Researcher: The target is an antitoxin Xre/MbcA/ParS-like toxin-binding domain-containing protein from Variovorax sp. Sphag1AA: MSSYLPPSHQILNAARDASGGDIARAMRWYRTEPIVALEFKTAERLVAEGRAGDVLRAMSFLEVGLGR

The starting antibody Fv, with its heavy chain (HC) and light chain (LC) each numbered sequentially, is: VH: QVQLQESGPGLVKPSETLSLTCSISGVSISGLLSSWIRQSPGKGLEWIGYIYNNRIINYNPSLKSRLTISVDTSKNQFSLKITSVTAADTAVYYCASRIQGLLYPDDYWGQGTPVTVSS VL: EIVLTQSPATLSVSPGGRASLSCRASQSDNDLFSWYQQKPGQAPRLVIYGVSFRATDISPRFSGSRSGTDFNLTISRMQSGDFAVYFCQQSDSPHQTFGQGTKLEIK

Computed backbone of the complex, before any changes:
Amino acid sequence: MSSYLPPSHQILNAARDASGGDIARAMRWYRTEPIVALEFKTAERLVAEGRAGDVLRAMSFLEVGLGR
Amino acid sequence: QVQLQESGPGLVKPSETLSLTCSISGVSISGLLSSWIRQSPGKGLEWIGYIYNNRIINYNPSLKSRLTISVDTSKNQFSLKITSVTAADTAVYYCASRIQGLLYPDDYWGQGTPVTVSS
Amino acid sequence: EIVLTQSPATLSVSPGGRASLSCRASQSDNDLFSWYQQKPGQAPRLVIYGVSFRATDISPRFSGSRSGTDFNLTISRMQSGDFAVYFCQQSDSPHQTFGQGTKLEIK
């Protein structure tokens, strides 16, 4: 079973869903929010480095009480 | 309603240790990116270091050998120590925190506390 | 290590005018770049993050941009509350650097 979406789309969709459907907020996060646990890199940078899986795993922890 | 407040001695003797604490109210320190920044007289801002999730610590390389940043989650506080201080460490010291995640970034800053290194 | 060089050191602008502040980074391969405003006796206040995004409650008169390693803050229709010292800041995983500041004063 494989995803038909590029990794960046999967991450942005997850961020949009976590933002209550706000795609502008998700895009802003994707480009500008450093993920401290992932070497202080943005999701965009990590995807470019082939590390989208690391981002998706970290986003699962974001749902557990990070930012309200 | 998030508030940060620095505390500690305003005067420190050369060669001794500068020690400051930042108390946070209105939000749990767990999950915050918490930083120390200083501003020397007549000069700009200098990042000292940060701590995240009680475990990820990064320091300004020019100061790293003399720095310790720590957190006490039970008191909702984080602290800074700088050893072997000199006049170059005289500054106003700020603590600052931000919430990580999908929210818009908001920086919360203390009011700043002046520290003078003098005999 | 990234060095941020701001210019000019002091910029005089008439009320209602337009200010343009520059910050050159010695290197930069990311958009983790911010502008801060500081008034006397106060902590710095975030104005722009991610090169061009305004922080909470910041007027649309504030605009940020970049060209390569050159970053700019533009303030249109200057109001009395805009006269302050402005600092640029770059994060270069995981280290953070501030520029030396530009004082924006009444002409």

Modeller: All structures and binding effects here are computed rather than measured.

Researcher: With LC leucine 32 to valine and LC tyrosine 49 to glutamate, is the predicted hold on the target firmer?

Modeller: No, about as firm, so the parent sequence stays. The shorter LC Val32 keeps target Pro34 and Phe40 but loses Thr32 and Thr42. LC Glu49 trades a hydrogen bond to target Arg28 for a salt bridge, but sits near the like-charged Glu33. Gains and losses may cancel.

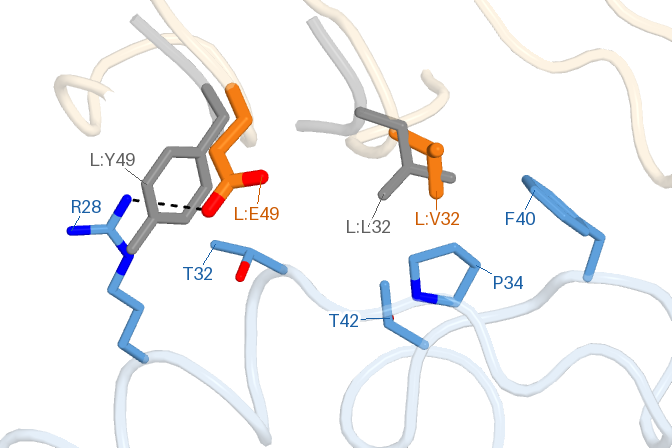
LC leucine 32 to valine and tyrosine 49 to glutamate near target Arg28, Pro34 and Phe40, with old side chains gray, new ones orange and target residues blue. These views use one predicted model apiece and draw its polar contacts as dashes; the discussion ignores those that don't recur across predictions.

Researcher: Is it true that HC tyrosine 50 to alanine, LC phenylalanine 53 to leucine and LC serine 91 to arginine leave binding unaffected?

Modeller: No, predicted binding drops sharply, and the mutant cannot be placed reliably. In the parent sequence, HC Tyr50 covers target Val36 and Phe40, LC Ser91 adjoins Phe40, and LC Phe53 lies against Arg28 and Thr32. Removing rings and putting charge beside a hydrophobic patch could both hurt.

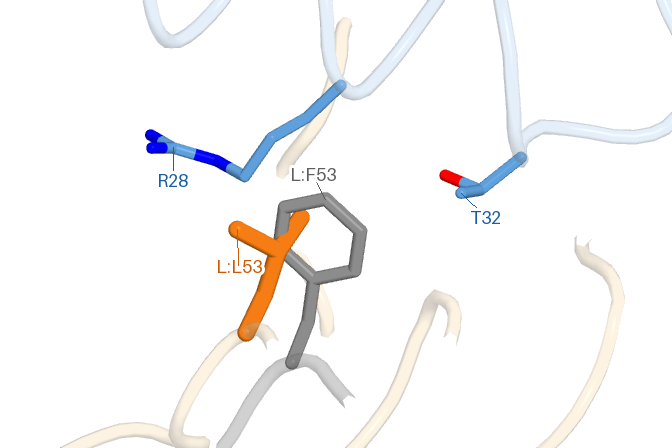
LC phenylalanine 53 to leucine beside target Arg28 and Thr32.

Researcher: After HC glycine 101 to lysine and HC leucine 102 to serine, is binding more or less avid?

Modeller: Far less, the prediction says, with no trustworthy pose. Both lie in CDR-H3, where the Gly101 backbone hydrogen-bonds to target Glu33 and Leu102 rests against Ala18 and Trp29. Serine probably forfeits that hydrophobic contact, and lysine may be too long.

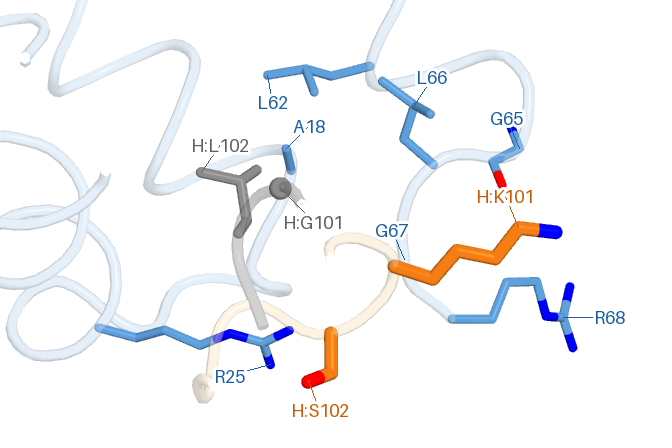
HC glycine 101 to lysine and leucine 102 to serine near target Ala18, Arg25 and Leu62.

Researcher: How do HC glutamine 100 to leucine and LC leucine 32 to tyrosine affect the favourability of binding?

Modeller: It goes down in the model. HC Gln100 hydrogen-bonds to target Glu33 and the Pro34 backbone, whereas leucine's nonpolar side chain only leans on Glu33. LC Tyr32 keeps target Pro34 and Phe40 but loses both threonines. Either substitution could be responsible.

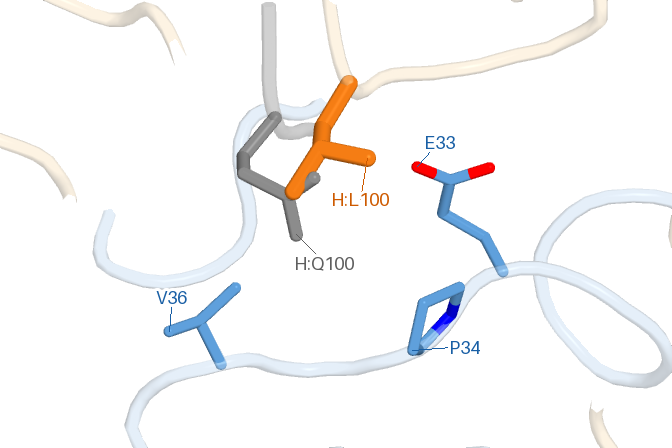
HC glutamine 100 to leucine beside target Glu33, Pro34 and Val36.

Researcher: Would HC tyrosine 50 to phenylalanine, LC asparagine 30 to tyrosine and LC leucine 32 to tryptophan give a firmer hold?

Modeller: No, a much weaker one is predicted, without a dependable pose. HC position 50 loses only a hydroxyl, and LC Asn30 merely grazes target Arg45. Tryptophan may crowd the spot that LC Leu32 fills by target Pro34 and Phe40, though nothing isolates it.

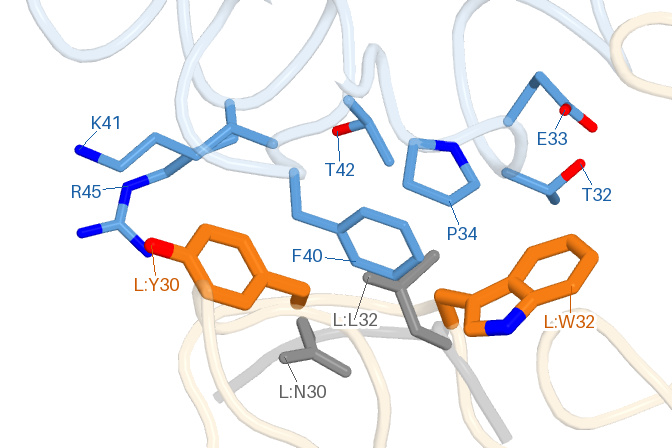
LC leucine 32 to tryptophan and asparagine 30 to tyrosine near target Pro34, Phe40 and Arg45.

Researcher: Is binding indifferent to HC glycine 101 to tyrosine with LC leucine 32 to tyrosine?

Modeller: No, computed binding falls steeply, and the placement is uncertain. An earlier mutant with LC Tyr32 keeps its pose, so I suspect the added ring at HC position 101, where the backbone comes close to target Glu33.

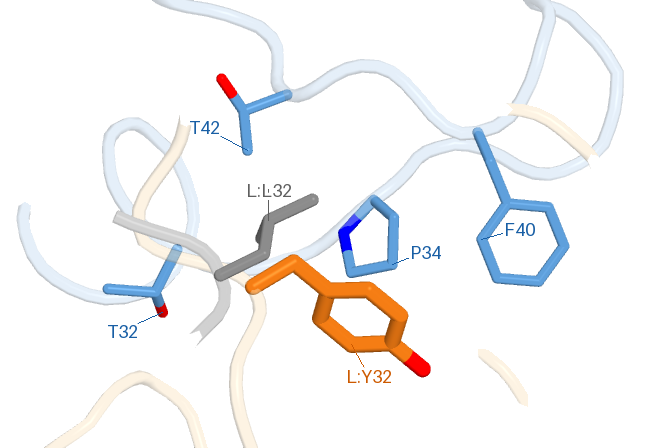
LC leucine 32 to tyrosine among target Thr32, Pro34, Phe40 and Thr42.

Researcher: After HC leucine 103 to glycine and LC aspartate 29 to valine, does avidity rise or fall?

Modeller: Apparently neither; predicted binding looks unchanged, and the parent sequence stays. HC position 103 gives up target Gly67 and Arg68 and only brushes the region around Trp29. LC Val29 loses the salt bridge to target Arg45, but LC Asp92 takes it over, perhaps compensating.

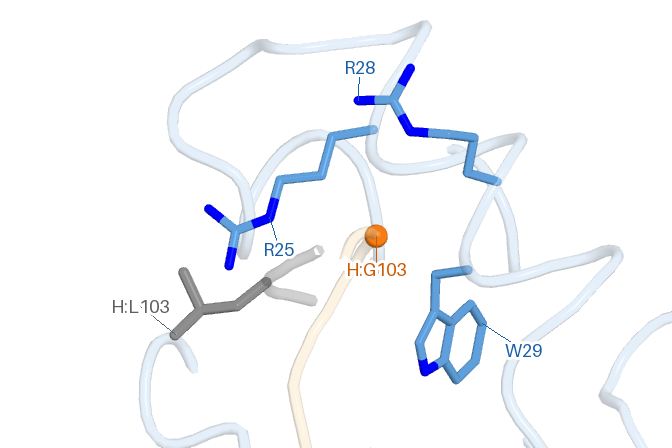
HC leucine 103 to glycine near target Arg25, Arg28 and Trp29.

Researcher: What do HC isoleucine 56 to leucine, arginine 98 to asparagine and isoleucine 99 to leucine do to the binding energetics?

Modeller: They become far less favourable in the model, and no credible pose emerges. HC Ile56 touches target Val36 and Ala37, and HC Ile99 skims Glu33, but both substitutions are conservative. The likelier cost is HC Arg98's salt bridge to target Glu33, which neutral asparagine cannot make.

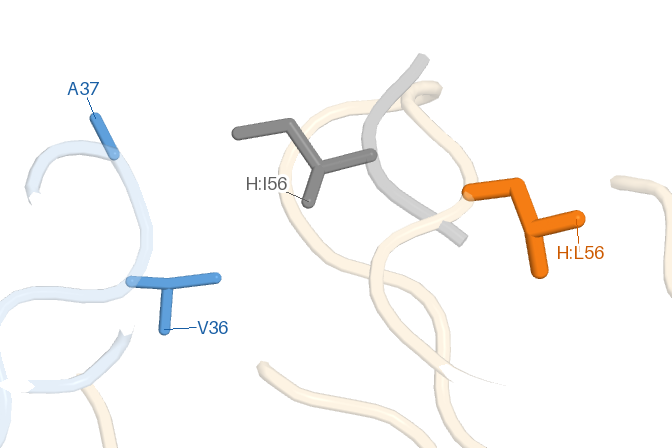
HC isoleucine 56 to leucine beside target Val36 and Ala37.

Researcher: Would HC leucine 103 to glycine with LC leucine 32 to phenylalanine tighten the hold?

Modeller: No, it is predicted to loosen. HC Gly103 again makes only glancing contact, and LC Phe32 keeps just target Pro34, losing Thr32, Phe40 and Thr42. Since the glycine is tolerated in another mutant, the rigid ring is the stronger suspect.

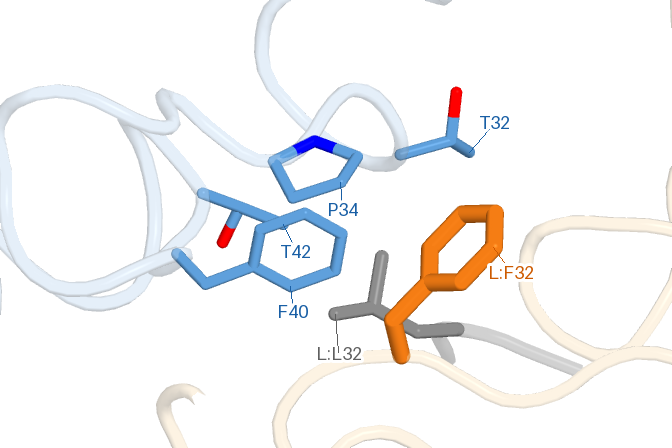
LC leucine 32 to phenylalanine among target Thr32, Pro34, Phe40 and Thr42.

Researcher: Do HC glycine 101 to alanine, leucine 102 to isoleucine and tyrosine 104 to aspartate leave binding as it is?

Modeller: No, predicted binding rises, and this mutant becomes the parent sequence. HC Ala101 trades the hydrogen bond to target Glu33 for contact with Leu66. HC Ile102 keeps target Ala18 and Trp29 and adds Ala15, Met59 and Leu62, filling a hydrophobic pocket. Where HC Tyr104 simply lies against target Arg28, aspartate forms salt bridges with Arg25 and Arg28. Better filling and charge matching plausibly share the credit, despite HC Gln100 losing its bond to target Glu33.

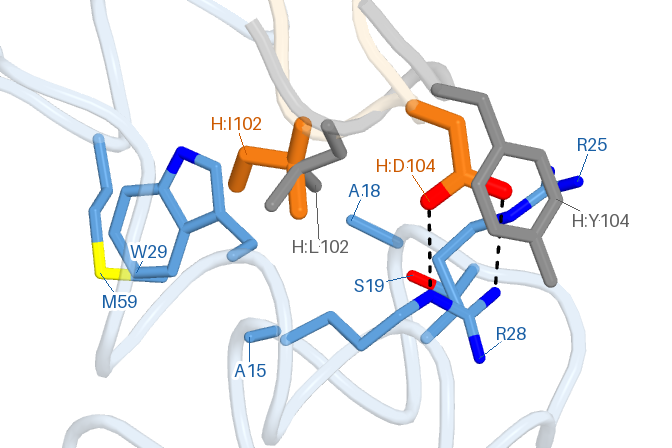
HC leucine 102 to isoleucine and tyrosine 104 to aspartate near target Ala15, Arg25, Arg28, Trp29 and Met59.

Researcher: After HC glycine 31 to arginine and HC leucine 103 to glycine, is binding more or less avid?

Modeller: More avid, the model suggests, so both are carried forward. In CDR-H1, Arg31 brushes target Val64, Gly65 and Leu66, where glycine has no steady contact. HC position 103 touches the target only lightly before and after, while LC Tyr49 gains contact with target Thr32. These small shifts don't clearly explain the gain.

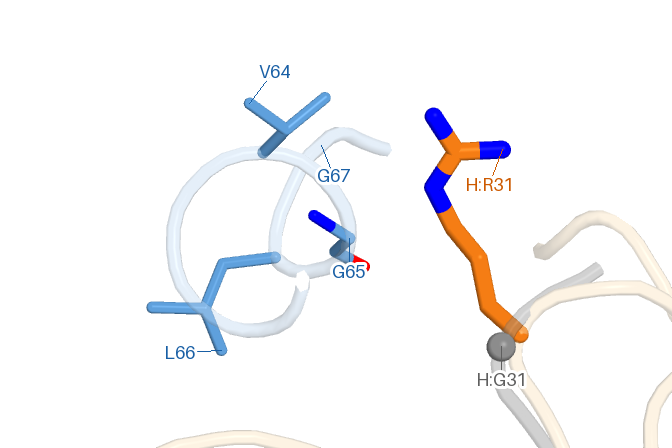
HC glycine 31 to arginine near target Val64, Gly65 and Leu66.

Researcher: How is the favourability of binding affected by HC aspartate 107 to glutamate and LC asparagine 30 to glycine?

Modeller: It is essentially unaffected in the prediction, and neither is kept. These positions make no lasting target contact before or after, which probably explains it.

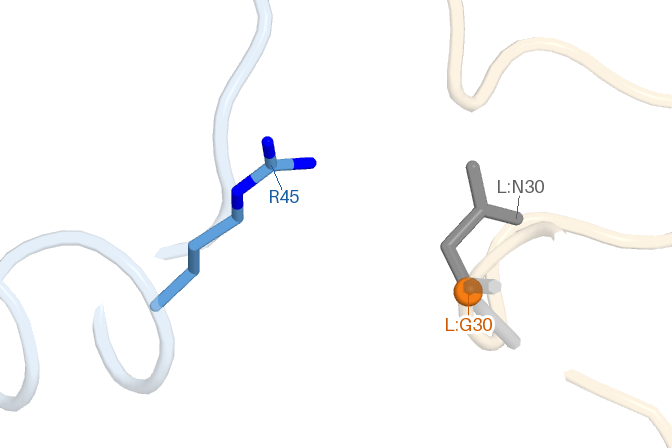
LC asparagine 30 to glycine, shown with target Arg45.

Researcher: With LC leucine 32 to phenylalanine and LC tyrosine 49 to arginine, would the antibody hold on more firmly?

Modeller: No, far less firmly, as modelled. LC Phe32 actually adds target Phe40 and Thr42 to its contact with Pro34. LC Arg49 bonds to target Thr32 and Glu33, but replaces a hydrogen bond to Arg28 with a like charge beside it. Repulsion or a strained ring may outweigh the new contacts.

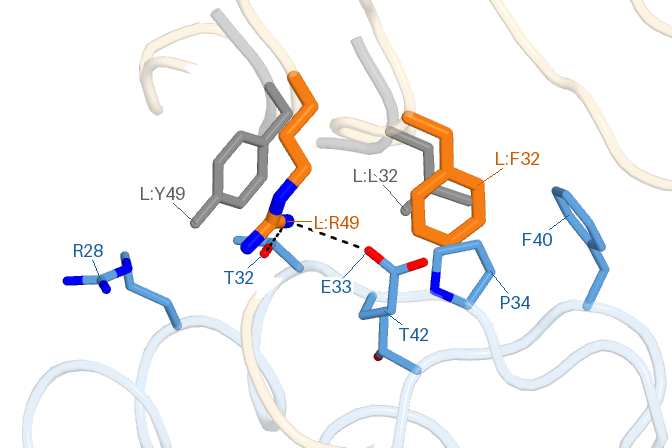
LC leucine 32 to phenylalanine and tyrosine 49 to arginine near target Arg28, Glu33 and Phe40.

Researcher: Is it true that LC phenylalanine 33 to leucine and LC aspartate 92 to tyrosine make no difference?

Modeller: No, computed binding improves, giving a new parent sequence. LC Tyr92, in CDR-L3, lies against target Arg45, where the aspartate now has no steady contact; aromatic rings often pair well with arginine. LC position 33 stays off the target but might reposition its neighbour Leu32, which shifts from target Pro34 to Thr32 and Thr42. HC Val27 also gains target Leu66. Either substitution may contribute.

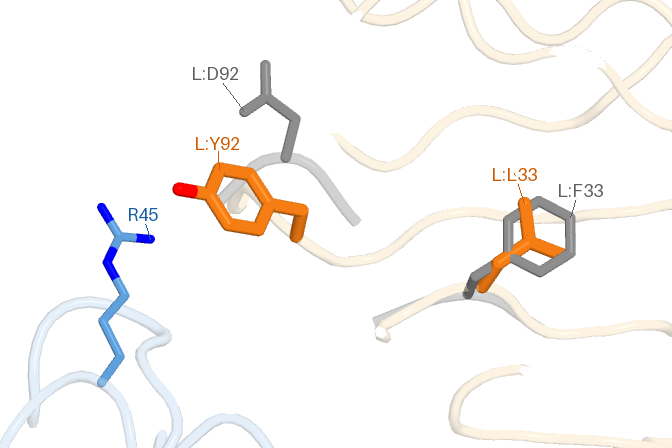
LC aspartate 92 to tyrosine and phenylalanine 33 to leucine, shown with target Arg45.

Researcher: After HC glutamine 100 to glutamate and HC isoleucine 102 to tryptophan, which way does avidity go?

Modeller: Far down, the model indicates. HC Trp102 still reaches the pocket but loses target Ala15 and a backbone hydrogen bond with Glu63. HC Glu100 bonds to the backbone of target Val36, yet brings negative charge to the region of Glu33. CDR-H1 loses its contacts with target Val64 and Leu66, so the bulky ring may be displacing that loop of the target.

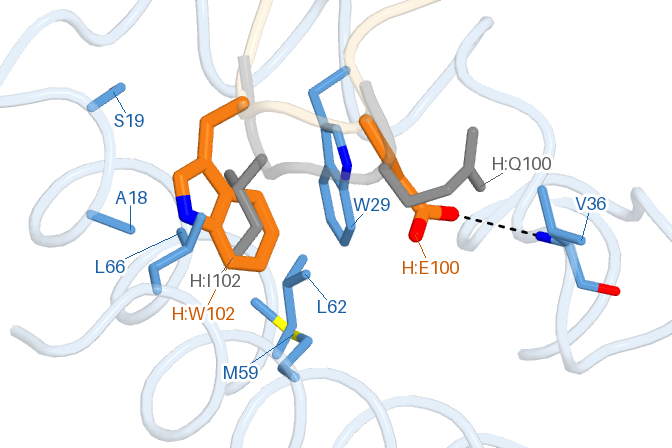
HC glutamine 100 to glutamate and isoleucine 102 to tryptophan near target Trp29, Val36, Met59 and Leu62.

Researcher: How do HC glutamine 100 to threonine and HC alanine 101 to glycine change the favourability of binding?

Modeller: It drops greatly in the prediction. The shorter HC Thr100 loses target Val36 and only grazes Glu33. HC Gly101 regains its backbone bond to target Glu33 but gives up Val64, while HC Val27, Arg31 and Ile99 lose their hold on Val64 and Leu66. Alanine's methyl may help seat that target loop, though the threonine could also be responsible.

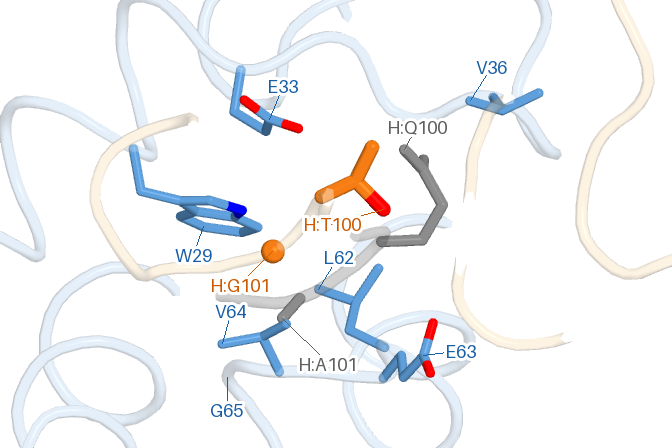
HC glutamine 100 to threonine and alanine 101 to glycine near target Glu33, Val36 and Val64.

Researcher: Which design comes out best overall?

Modeller: The current parent sequence, predicted to bind far better than the start, with a confidently modelled interface. It carries HC Arg31, Ala101, Ile102, Gly103 and Asp104, plus LC Leu33 and Tyr92: VH: QVQLQESGPGLVKPSETLSLTCSISGVSISRLLSSWIRQSPGKGLEWIGYIYNNRIINYNPSLKSRLTISVDTSKNQFSLKITSVTAADTAVYYCASRIQAIGDPDDYWGQGTPVTVSS VL: EIVLTQSPATLSVSPGGRASLSCRASQSDNDLLSWYQQKPGQAPRLVIYGVSFRATDISPRFSGSRSGTDFNLTISRMQSGDFAVYFCQQSYSPHQTFGQGTKLEIK

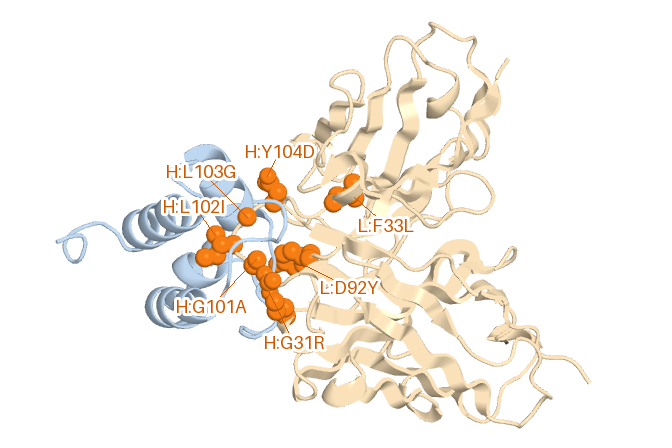
The final complex, with the target pale blue, the binder pale orange and side chains that differ from the start as orange spheres.

Researcher: What does this target want from a binder?

Modeller: The predictions favor a medium-sized hydrophobic side chain, HC Ile102, in the pocket around target Trp29, Met59 and Leu62. They favor matched charges: HC Asp104 with target Arg25, Arg28 and Arg68, HC Arg98 with Glu33, and HC Arg31 with Glu63. Small HC Ala101 meets target Val64, while HC Val27 and Ile99 meet Leu66.

Target Val36 and Phe40 take hydrophobic cover, notably from HC Leu33 and Tyr50. Aromatic rings suit the target's arginines, with LC Tyr49 and Phe53 at Arg28 and LC Tyr92 at Arg45.

The predictions disfavor aromatics at LC position 32, arginine at LC position 49, large side chains at HC position 101, serine or tryptophan at HC position 102, and replacing HC Gln100 or Arg98. Every mutant combines substitutions, so these preferences remain inferences.